# Reading a nanobody interface on a MoaD-related domain, one substitution at a time

Target, the molybdopterin cofactor biosynthesis MoaD-related C-terminal domain-containing protein from Candidatus Chloroploca: MNTINFDEPIRAVPLWLLRAYLEELGGTLEGDYAVRGTDWYAYLTQLHDYEVGSLRIGQVYIAFEGDTNALQPIRDGLTVKLQTRGGG

Starting nanobody, numbered sequentially along the chain: QVQLVESGGGLVQAGASLRLSCAASGSLSSISIIAMGWYRQAPGKQRELVAAIIVAIDFENYADSVKGRFTISRDRAKNMVYLQMNSLKPEDTAVYYCNFVYFSRLGAYESWGQGTQVTVSS

Folding the sequences together gives this model.
């Protein structure tokens, strides 16, 4: 299993899909940019594109709030979804 | 809980510069700031992002329309955020709002200033 560093922006995955993944992991959508879990919270920010030469790649930063015990399963589940790029 | 006050707006000619300032006050020690920045709203339009700093990663997020002309910065010690606006154009005319996004008590919250008018005449 590849490790994803959630302290950095997530590239090449649109914000709406990241929200959907967090909802599948048990969250409730709040407005366009947030997901509320039982003991955790996520706020998603669309950033300007990452650019390498002529290539532009979308970036989304996810700010998480919650205890480590609450967040670990969410980060693990999100990692699996990102590695398969599908439903959960 | 977080109060924001903007300053520095005014009426200027196209091509001129302005510097906006935003001072934050209140119970800042009990929150975790996610982002601080500037939005603007022209008459009849939706409020749009101009520039923001994503605090945890120190990332400067700019709207395409202002890249290269506007620069966001902050004074971490004074909880101030600034917007240097160069090469101003009439389409930059808007009310500019300071915005902080932060976590408090397991949730995300936003604070907005009252806004400062920037008017750029041709």
């Amino acid at each position: 299993m590849n490790t994803i560093n959630f302290d950095e922006p997530i590239r090449a995955v649109p914000l709406w899909l990241l929200r959907a993944y967090l909802e599948e992991l048990g969250g409730t959508l709040e407005g366009d940019y947030a997901v509320r879990g039982t003991d955790w919270y996520a706020y998603l920010t669309q950033l300007h594109d990452y650019e390498v030469g002529s290539l532009r790649i979308g970036q989304v930063y996810i700010a998480f709030e919650g205890d480590t015990n609450a967040l670990q399963p969410i980060r693990d589940g999100l990692t699996v979804k990102l590695q398969t790029r599908g439903g959960g | 809980q977080v109060q924001l006050v903007e300053s520095g707006g005014g009426l200027v000619q196209a091509g001129a510069s302005l510097r906006l300032s935003c001072a934050a006050s209140g119970s800042l020690s009990s929150i975790s700031i996610i982002a601080m920045g500037w939005y603007r709203q022209a008459p009849g339009k939706q409020r749009e992002l101009v520039a923001a700093i994503i605090v945890a990663i120190d990332f400067e997020n700019y709207a395409d329309s202002v890249k290269g002309r506007f620069t966001i910065s902050r004074d971490r010690a004074k909880n101030m955020v600034y917007l240097q606006m160069n090469s101003l154009k009439p389409e930059d005319t808007a009310v500019y709002y300071c915005n902080f996004v932060y976590f408090s008590r397991l949730g995300a919250y936003e604070s907005w200033g009252q806004g400062t008018q920037v008017t750029v005449s041709s």

All structures here are computed models, and whether a change helps or harms binding was likewise predicted by computation, with no measurement to confirm it.

## CDR3 across the target's strands

Does the S104G variant outperform the template, here the starting nanobody, at binding?

Prediction: No, the two perform about alike, so the template stays as it is. In CDR3, S104 only grazes the target's E65, and G104 has no lasting contact. The neighboring binder residue L106 also loses its packing on the target's D39, W40 and Y41. Those losses would suggest a weaker binder, so the contacts do not explain the level result.

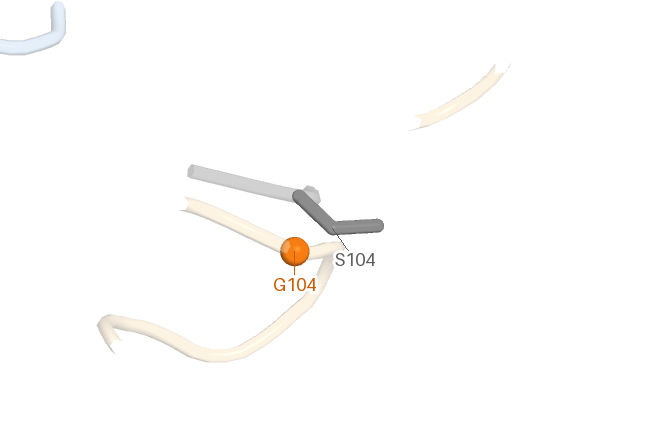
The S104G substitution in close-up, old side chain gray and new one orange, with no target residue near enough to be drawn. Here and below, any dashes link polar atoms that lie close in one sampled model; the text counts only contacts that most of the models share.

Is F103L tolerated without loss of affinity?

Prediction: No, a great deal of affinity is lost, and the template keeps F103. This CDR3 phenylalanine packs on the target's Y41, Y43, A63, F64 and E65. With L103 the model gives no reliable placement, so its new contacts cannot be read. Leucine is still hydrophobic but has no aromatic ring, which suggests that the ring itself matters among these residues.

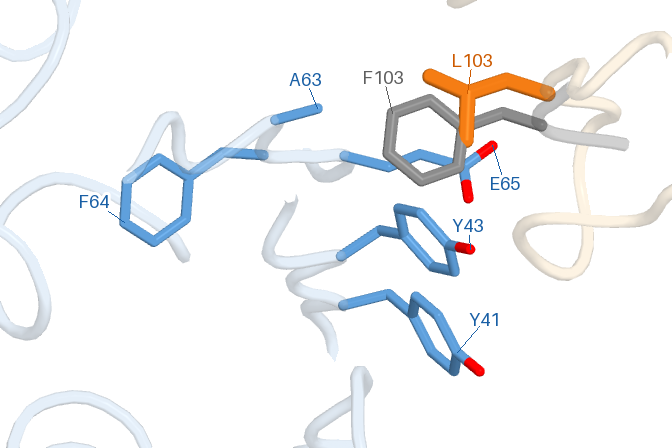
The F103L substitution laid onto the earlier design's pose, with target residues Y41, Y43, A63, F64 and E65.

Is the I34E/L106M/G107R variant a stronger or weaker binder than the template?

Prediction: Weaker, by a wide margin; the template is unchanged. I34, in CDR1, packs on the target's Y43 and A63. In CDR3, L106 packs on D39, W40, Y41 and E65 and its backbone hydrogen-bonds to R36 and E65, while the backbone of G107 also hydrogen-bonds to E65. The variant has no dependable modelled pose. E34 would put a charge where an apolar side chain sat, a plausible source of harm, but three substitutions arrive together and none can be singled out.

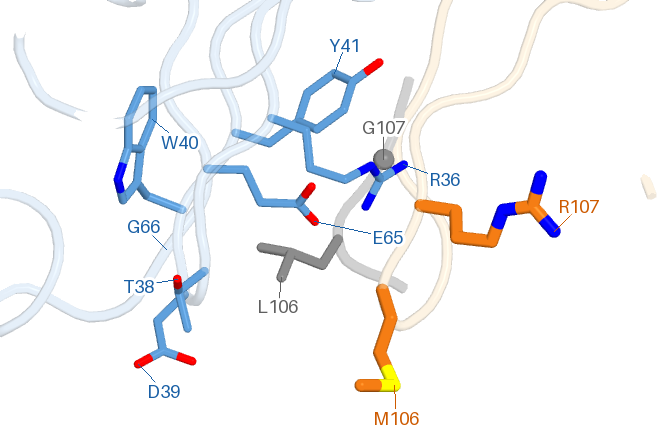
The L106M and G107R substitutions laid onto the earlier design's pose, with target residues R36, T38, D39, W40, Y41, E65 and G66.

What's the effect of G107R alone on binding to the target?

Prediction: Positive. R107 joins the template. Glycine offered only a backbone hydrogen bond to the target's E65; arginine packs on R36 and Y41, although it brings a like charge close to R36. L106 gives up its packing on Y41 and its backbone hydrogen bond to E65. The added side-chain contact probably outweighs these costs. The result also shows that G107R by itself does not account for the fall of the previous variant.

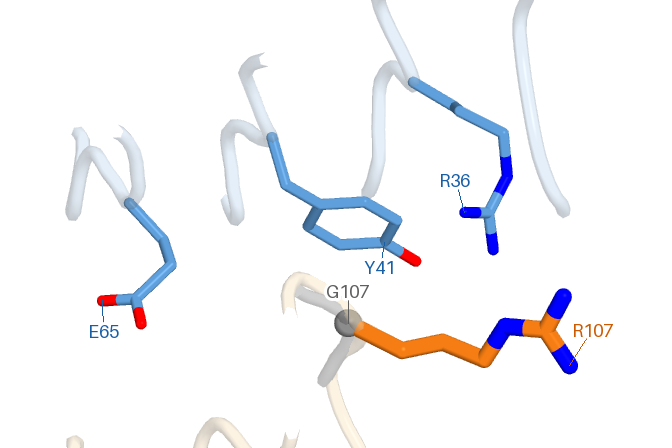
The G107R substitution beside target residues R36, Y41 and E65.

## CDR2 over L47 and H48

Is the interaction with the target likely to be reinforced by F59L/E60Q?

Prediction: No, it is likely to be badly undermined, and the template stands. F59 packs on the target's L47 and H48, while its CDR2 neighbor E60 makes only slight contact with H48. The variant's pose is too uncertain to show what L59 and Q60 would touch. Losing the aromatic ring at 59 may be costly, but the paired change at 60 leaves that unproven.

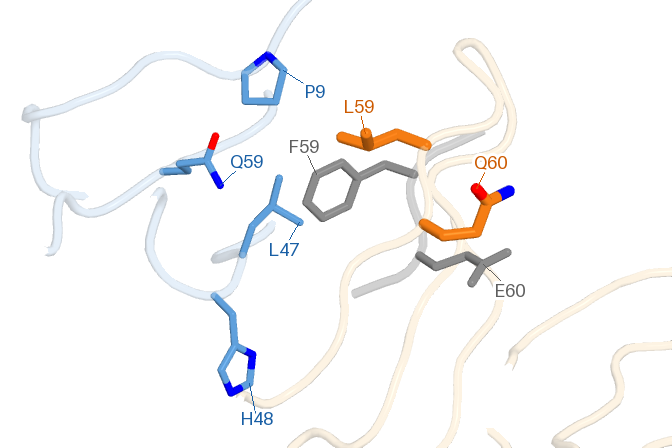
The F59L and E60Q substitutions near target residues P9, L47, H48 and Q59.

Does the I34L/F59L/E60M variant outperform the template at binding?

Prediction: No, it underperforms heavily, and nothing is carried forward. I34 packs on the target's Y43 and A63, F59 on L47 and H48, and E60 lies at the margin near H48. None of the replacements can be placed with confidence. I34L keeps both size and hydrophobic character, so the more conspicuous chemical changes are the ring lost at 59 and the charge lost at 60. Which of the three does the damage remains open.

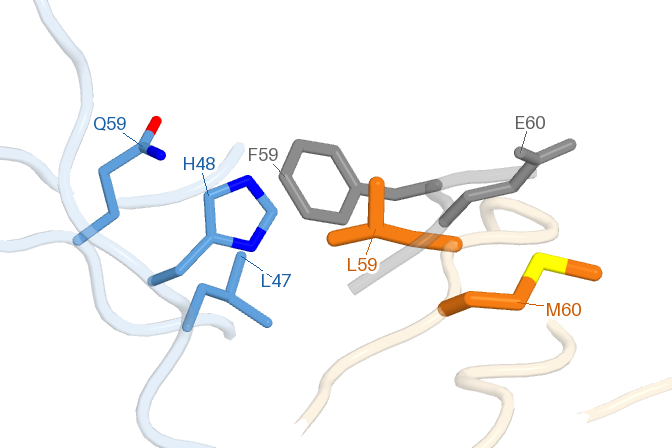
The F59L and E60M substitutions near target residues L47, H48 and Q59.

Is I34V/F59M/A108L tolerated without loss of affinity?

Prediction: No, the loss is large, and the template is kept. The variant shortens I34 against the target's Y43 and A63, replaces the ring of F59 over L47 and H48, and enlarges A108, a CDR3 residue that packs on Y41 and Y43. The model finds no trustworthy arrangement for the trio. Methionine is flexible and not aromatic, so it may be a poor stand-in for F59, but the shared result cannot confirm this.

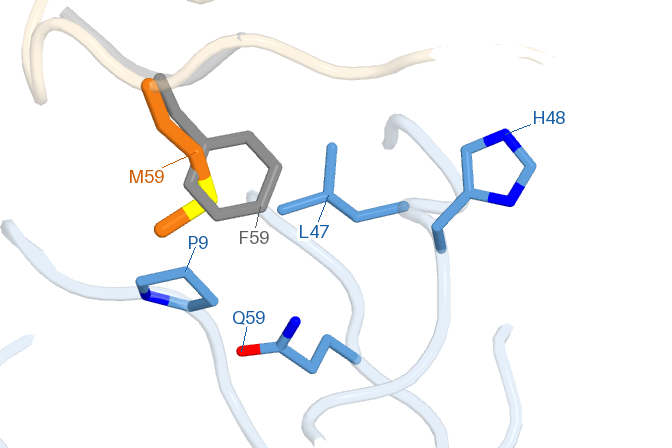
The F59M substitution near target residues P9, L47, H48 and Q59.

Is the F59L/N61H/L106D variant a stronger or weaker binder than the template?

Prediction: Weaker, and by a lot; the template does not change. Besides the packing of F59, this variant alters N61, whose side chain hydrogen-bonds to the backbone of the target's Q46 and H48 and packs on L47. It also alters L106, which in the current template packs on E65. The new contacts cannot be resolved. D106 would set an acid near the acidic E65, a likely handicap, though the other two substitutions may contribute as much.

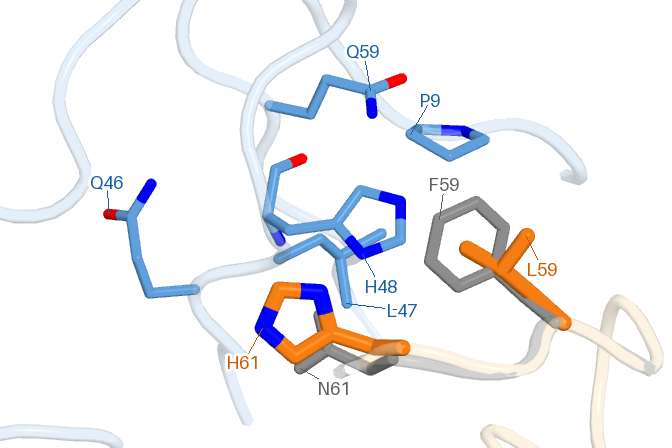
The N61H and F59L substitutions laid onto the earlier design's pose, with target residues P9, Q46, L47, H48 and Q59.

## CDR3 beside Y41, Y43 and E65

What's the effect of L106I/A108L on binding to the target?

Prediction: Negative, and strongly so. The template retains L106, which packs on the target's E65, and A108, which packs on Y41 and Y43. Both replacements are hydrophobic, so lost polarity cannot be the issue. A change of shape at 106 or added bulk at 108 may disturb the fit, but the pair is not separated and the variant's pose is unreliable.

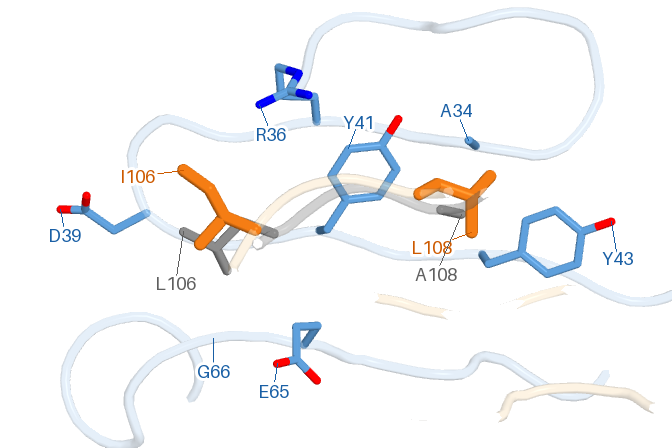
The L106I and A108L substitutions near target residues A34, R36, D39, Y41, Y43, E65 and G66.

## The margins of CDR1 and CDR2

Is the interaction with the target likely to be reinforced by S32N/E60D?

Prediction: Yes, likely reinforced, and both substitutions enter the template. The contacts give little reason why. In CDR1, neither S32 nor N32 holds a steady contact with the target. In CDR2, D60 keeps the negative charge of E60 and the same faint contact with the target's H48. The gain belongs to the pair, with no way to divide it.

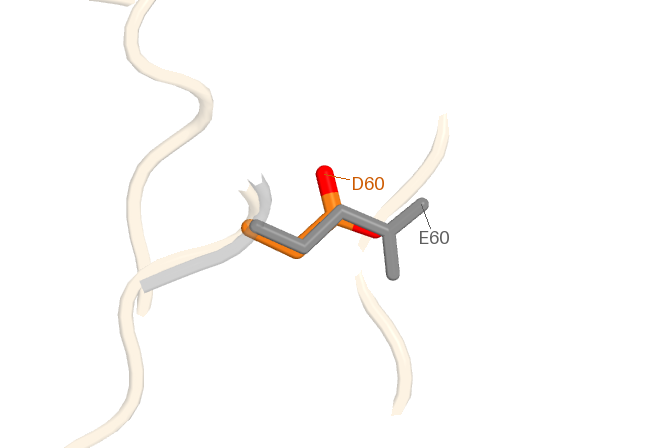
The E60D substitution, with no target residue near enough to be drawn.

## The end of CDR3 at Y43

Does the E110Y variant outperform the template at binding?

Prediction: Yes, it outperforms, and Y110 is carried forward. E110, late in CDR3, hydrogen-bonds to the target's Y43. Y110 keeps a hydrogen bond to Y43 and adds packing on it. An aromatic side chain that is also polar can do both, which probably explains the improvement.

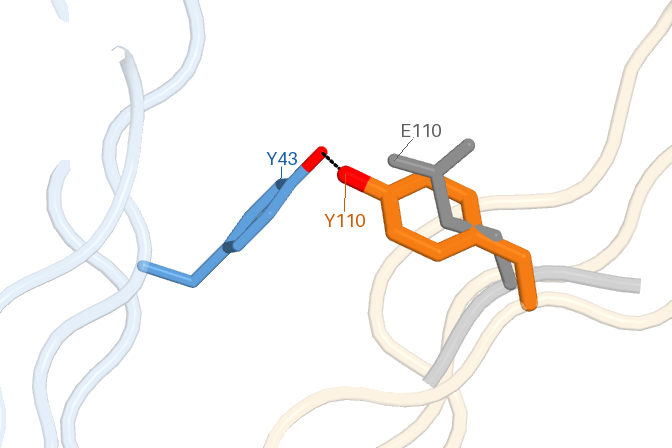
The E110Y substitution beside target residue Y43.

Is F59Y/F103V/Y110L tolerated without loss of affinity?

Prediction: No, affinity drops sharply, and the template keeps all three aromatic residues. F59 packs on the target's L47 and H48; F103 on Y41, Y43, A63, F64 and E65; Y110 packs on and hydrogen-bonds to Y43. No confident arrangement emerges for the variant. F103V and Y110L each remove a ring, which may well hurt, whereas F59Y keeps one and adds a hydroxyl. Their separate effects are unknown.

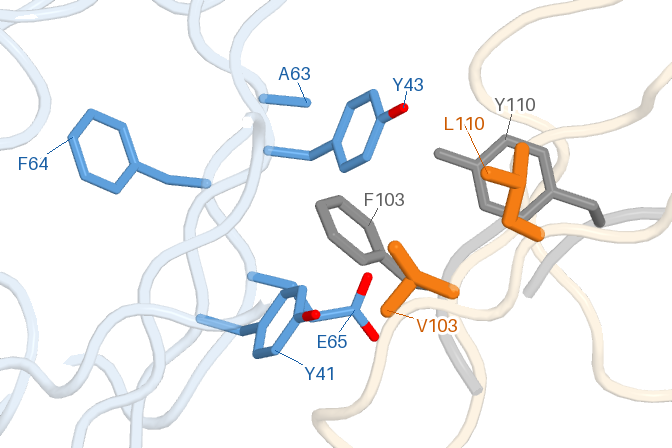
The F103V and Y110L substitutions near target residues Y41, Y43, A63, F64 and E65.

## CDR1 and CDR3 around E65

Is the N32R/R107L/A108L variant a stronger or weaker binder than the template?

Prediction: Stronger, and all three substitutions are adopted. N32 had no steady contact; R32 forms a salt bridge with the target's E65 and hydrogen-bonds to the backbone of F64. L107 removes the like charge near R36 and keeps only light contact with R36 and Y41. L108 still packs on Y41 and Y43, as A108 did. In exchange, F103 loses its packing on Y43, and Y110 its hydrogen bond there. The opposite charges of R32 and E65 offer a likely reason for the gain, though the trio shares the credit.

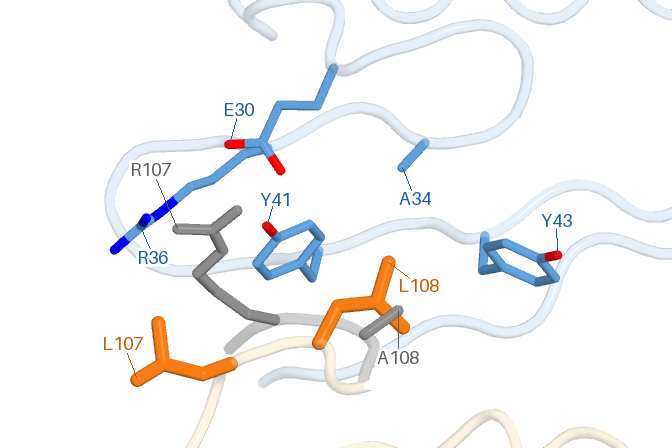
The A108L and R107L substitutions near target residues E30, A34, R36, Y41 and Y43.

## CDR2 beside P9 and Y61

What's the effect of I57Y on binding to the target?

Prediction: Negative, by a large margin, so I57 stays in the template. Isoleucine packs on the target's P9 and Y61. Y57 keeps both contacts, adds packing on E8 and hydrogen-bonds to it. Elsewhere, F103 loses its packing on F64, and L106 its backbone hydrogen bond to E65. The bulkier tyrosine may disturb the wider fit, but the contacts alone do not account for so large a fall.

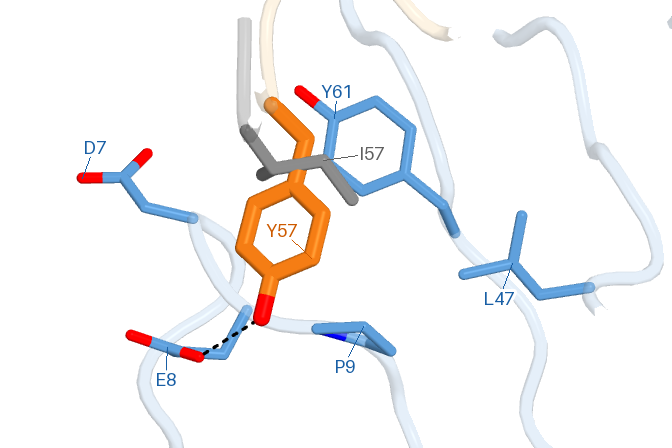
The I57Y substitution near target residues D7, E8, P9, L47 and Y61.

## The patch around Y43 and A63

Is the interaction with the target likely to be reinforced by I34W/F103N?

Prediction: No, it is likely to be severely undermined, and the template is retained. I34 packs on the target's Y43 and A63; F103 now packs on Y41, A63, F64 and E65. The variant yields no dependable pose. N103 replaces an aromatic, hydrophobic side chain with a small polar one, a probable weakness, but the much larger W34 may also contribute.

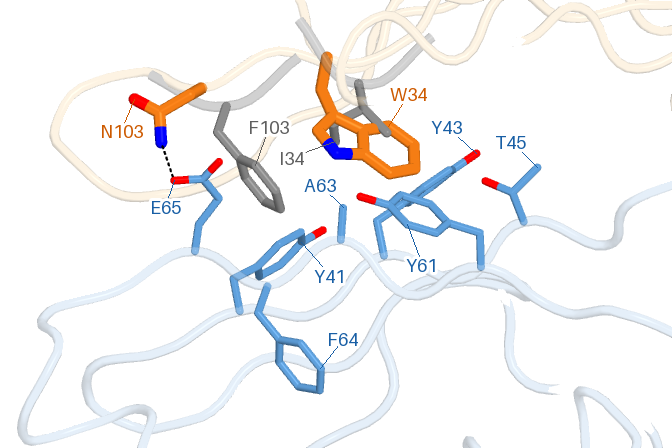
The I34W and F103N substitutions near target residues Y41, Y43, T45, Y61, A63, F64 and E65.

Does the V101I variant outperform the template at binding?

Prediction: No, they perform about alike, and V101 remains. Either side chain, at this CDR3 position, packs on the target's Y43. Both are branched and hydrophobic, so the similar outcome fits their similar chemistry.

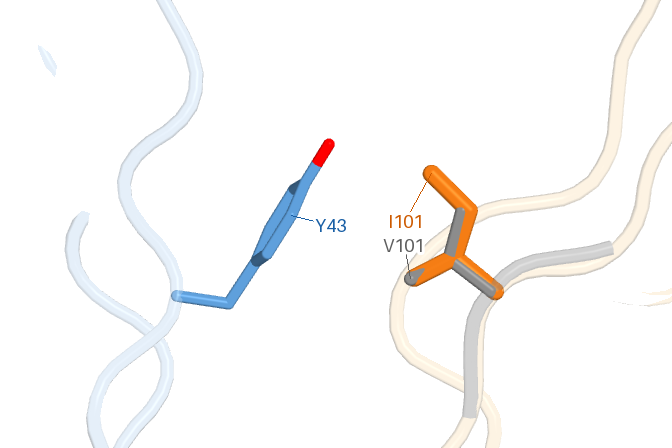
The V101I substitution beside target residue Y43.

## The final design

The overall best is the template that gained R32, L107 and L108, and it also carries D60 and Y110. It is predicted to bind far better than the starting nanobody.

Final nanobody: QVQLVESGGGLVQAGASLRLSCAASGSLSSIRIIAMGWYRQAPGKQRELVAAIIVAIDFDNYADSVKGRFTISRDRAKNMVYLQMNSLKPEDTAVYYCNFVYFSRLLLYYSWGQGTQVTVSS

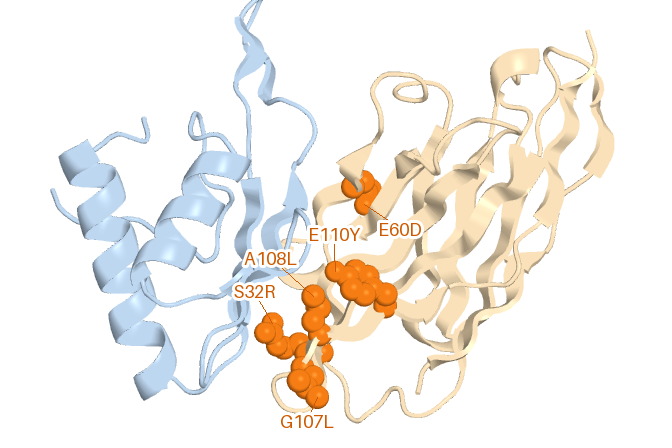
The whole final complex, target pale blue and binder pale orange, with side chains that differ from the start shown as orange spheres.

## What this target wants from a binder

The predictions favor an aromatic residue at 103, set among the target's Y41, A63, F64 and E65. Replacing F103 with leucine alone is strongly unfavorable, and the combinations containing valine or asparagine also fall. Y110 is favored over glutamate beside Y43. V101 and isoleucine appear interchangeable there.

In CDR2, the predictions favor keeping I57 against P9 and Y61, since tyrosine alone costs much predicted affinity despite its extra contacts. F59 over L47 and H48 is best left in place: every variant that changes it falls, though always alongside other substitutions. The same caution applies to I34 against Y43 and A63, and to L106 near E65. N61 pairs with the backbone of Q46 and H48, and its only replacement came in a failing combination. D64, which forms a modelled salt bridge with R56, was never tested.

Charge deserves attention around E65 and R36. Arginine at 32 suits the acidic E65 in the model, while an acid at 106 is a reasonable thing to avoid. At 107, arginine improves on glycine despite lying near R36, and leucine belongs to the later, stronger combination. Leucine at 108 appears in both falling and improving variants, so its value seems to depend on its partners. The safest course the predictions suggest is to preserve the hydrophobic and aromatic core, add complementary charge at its edge, and test substitutions singly where their effects are still entangled.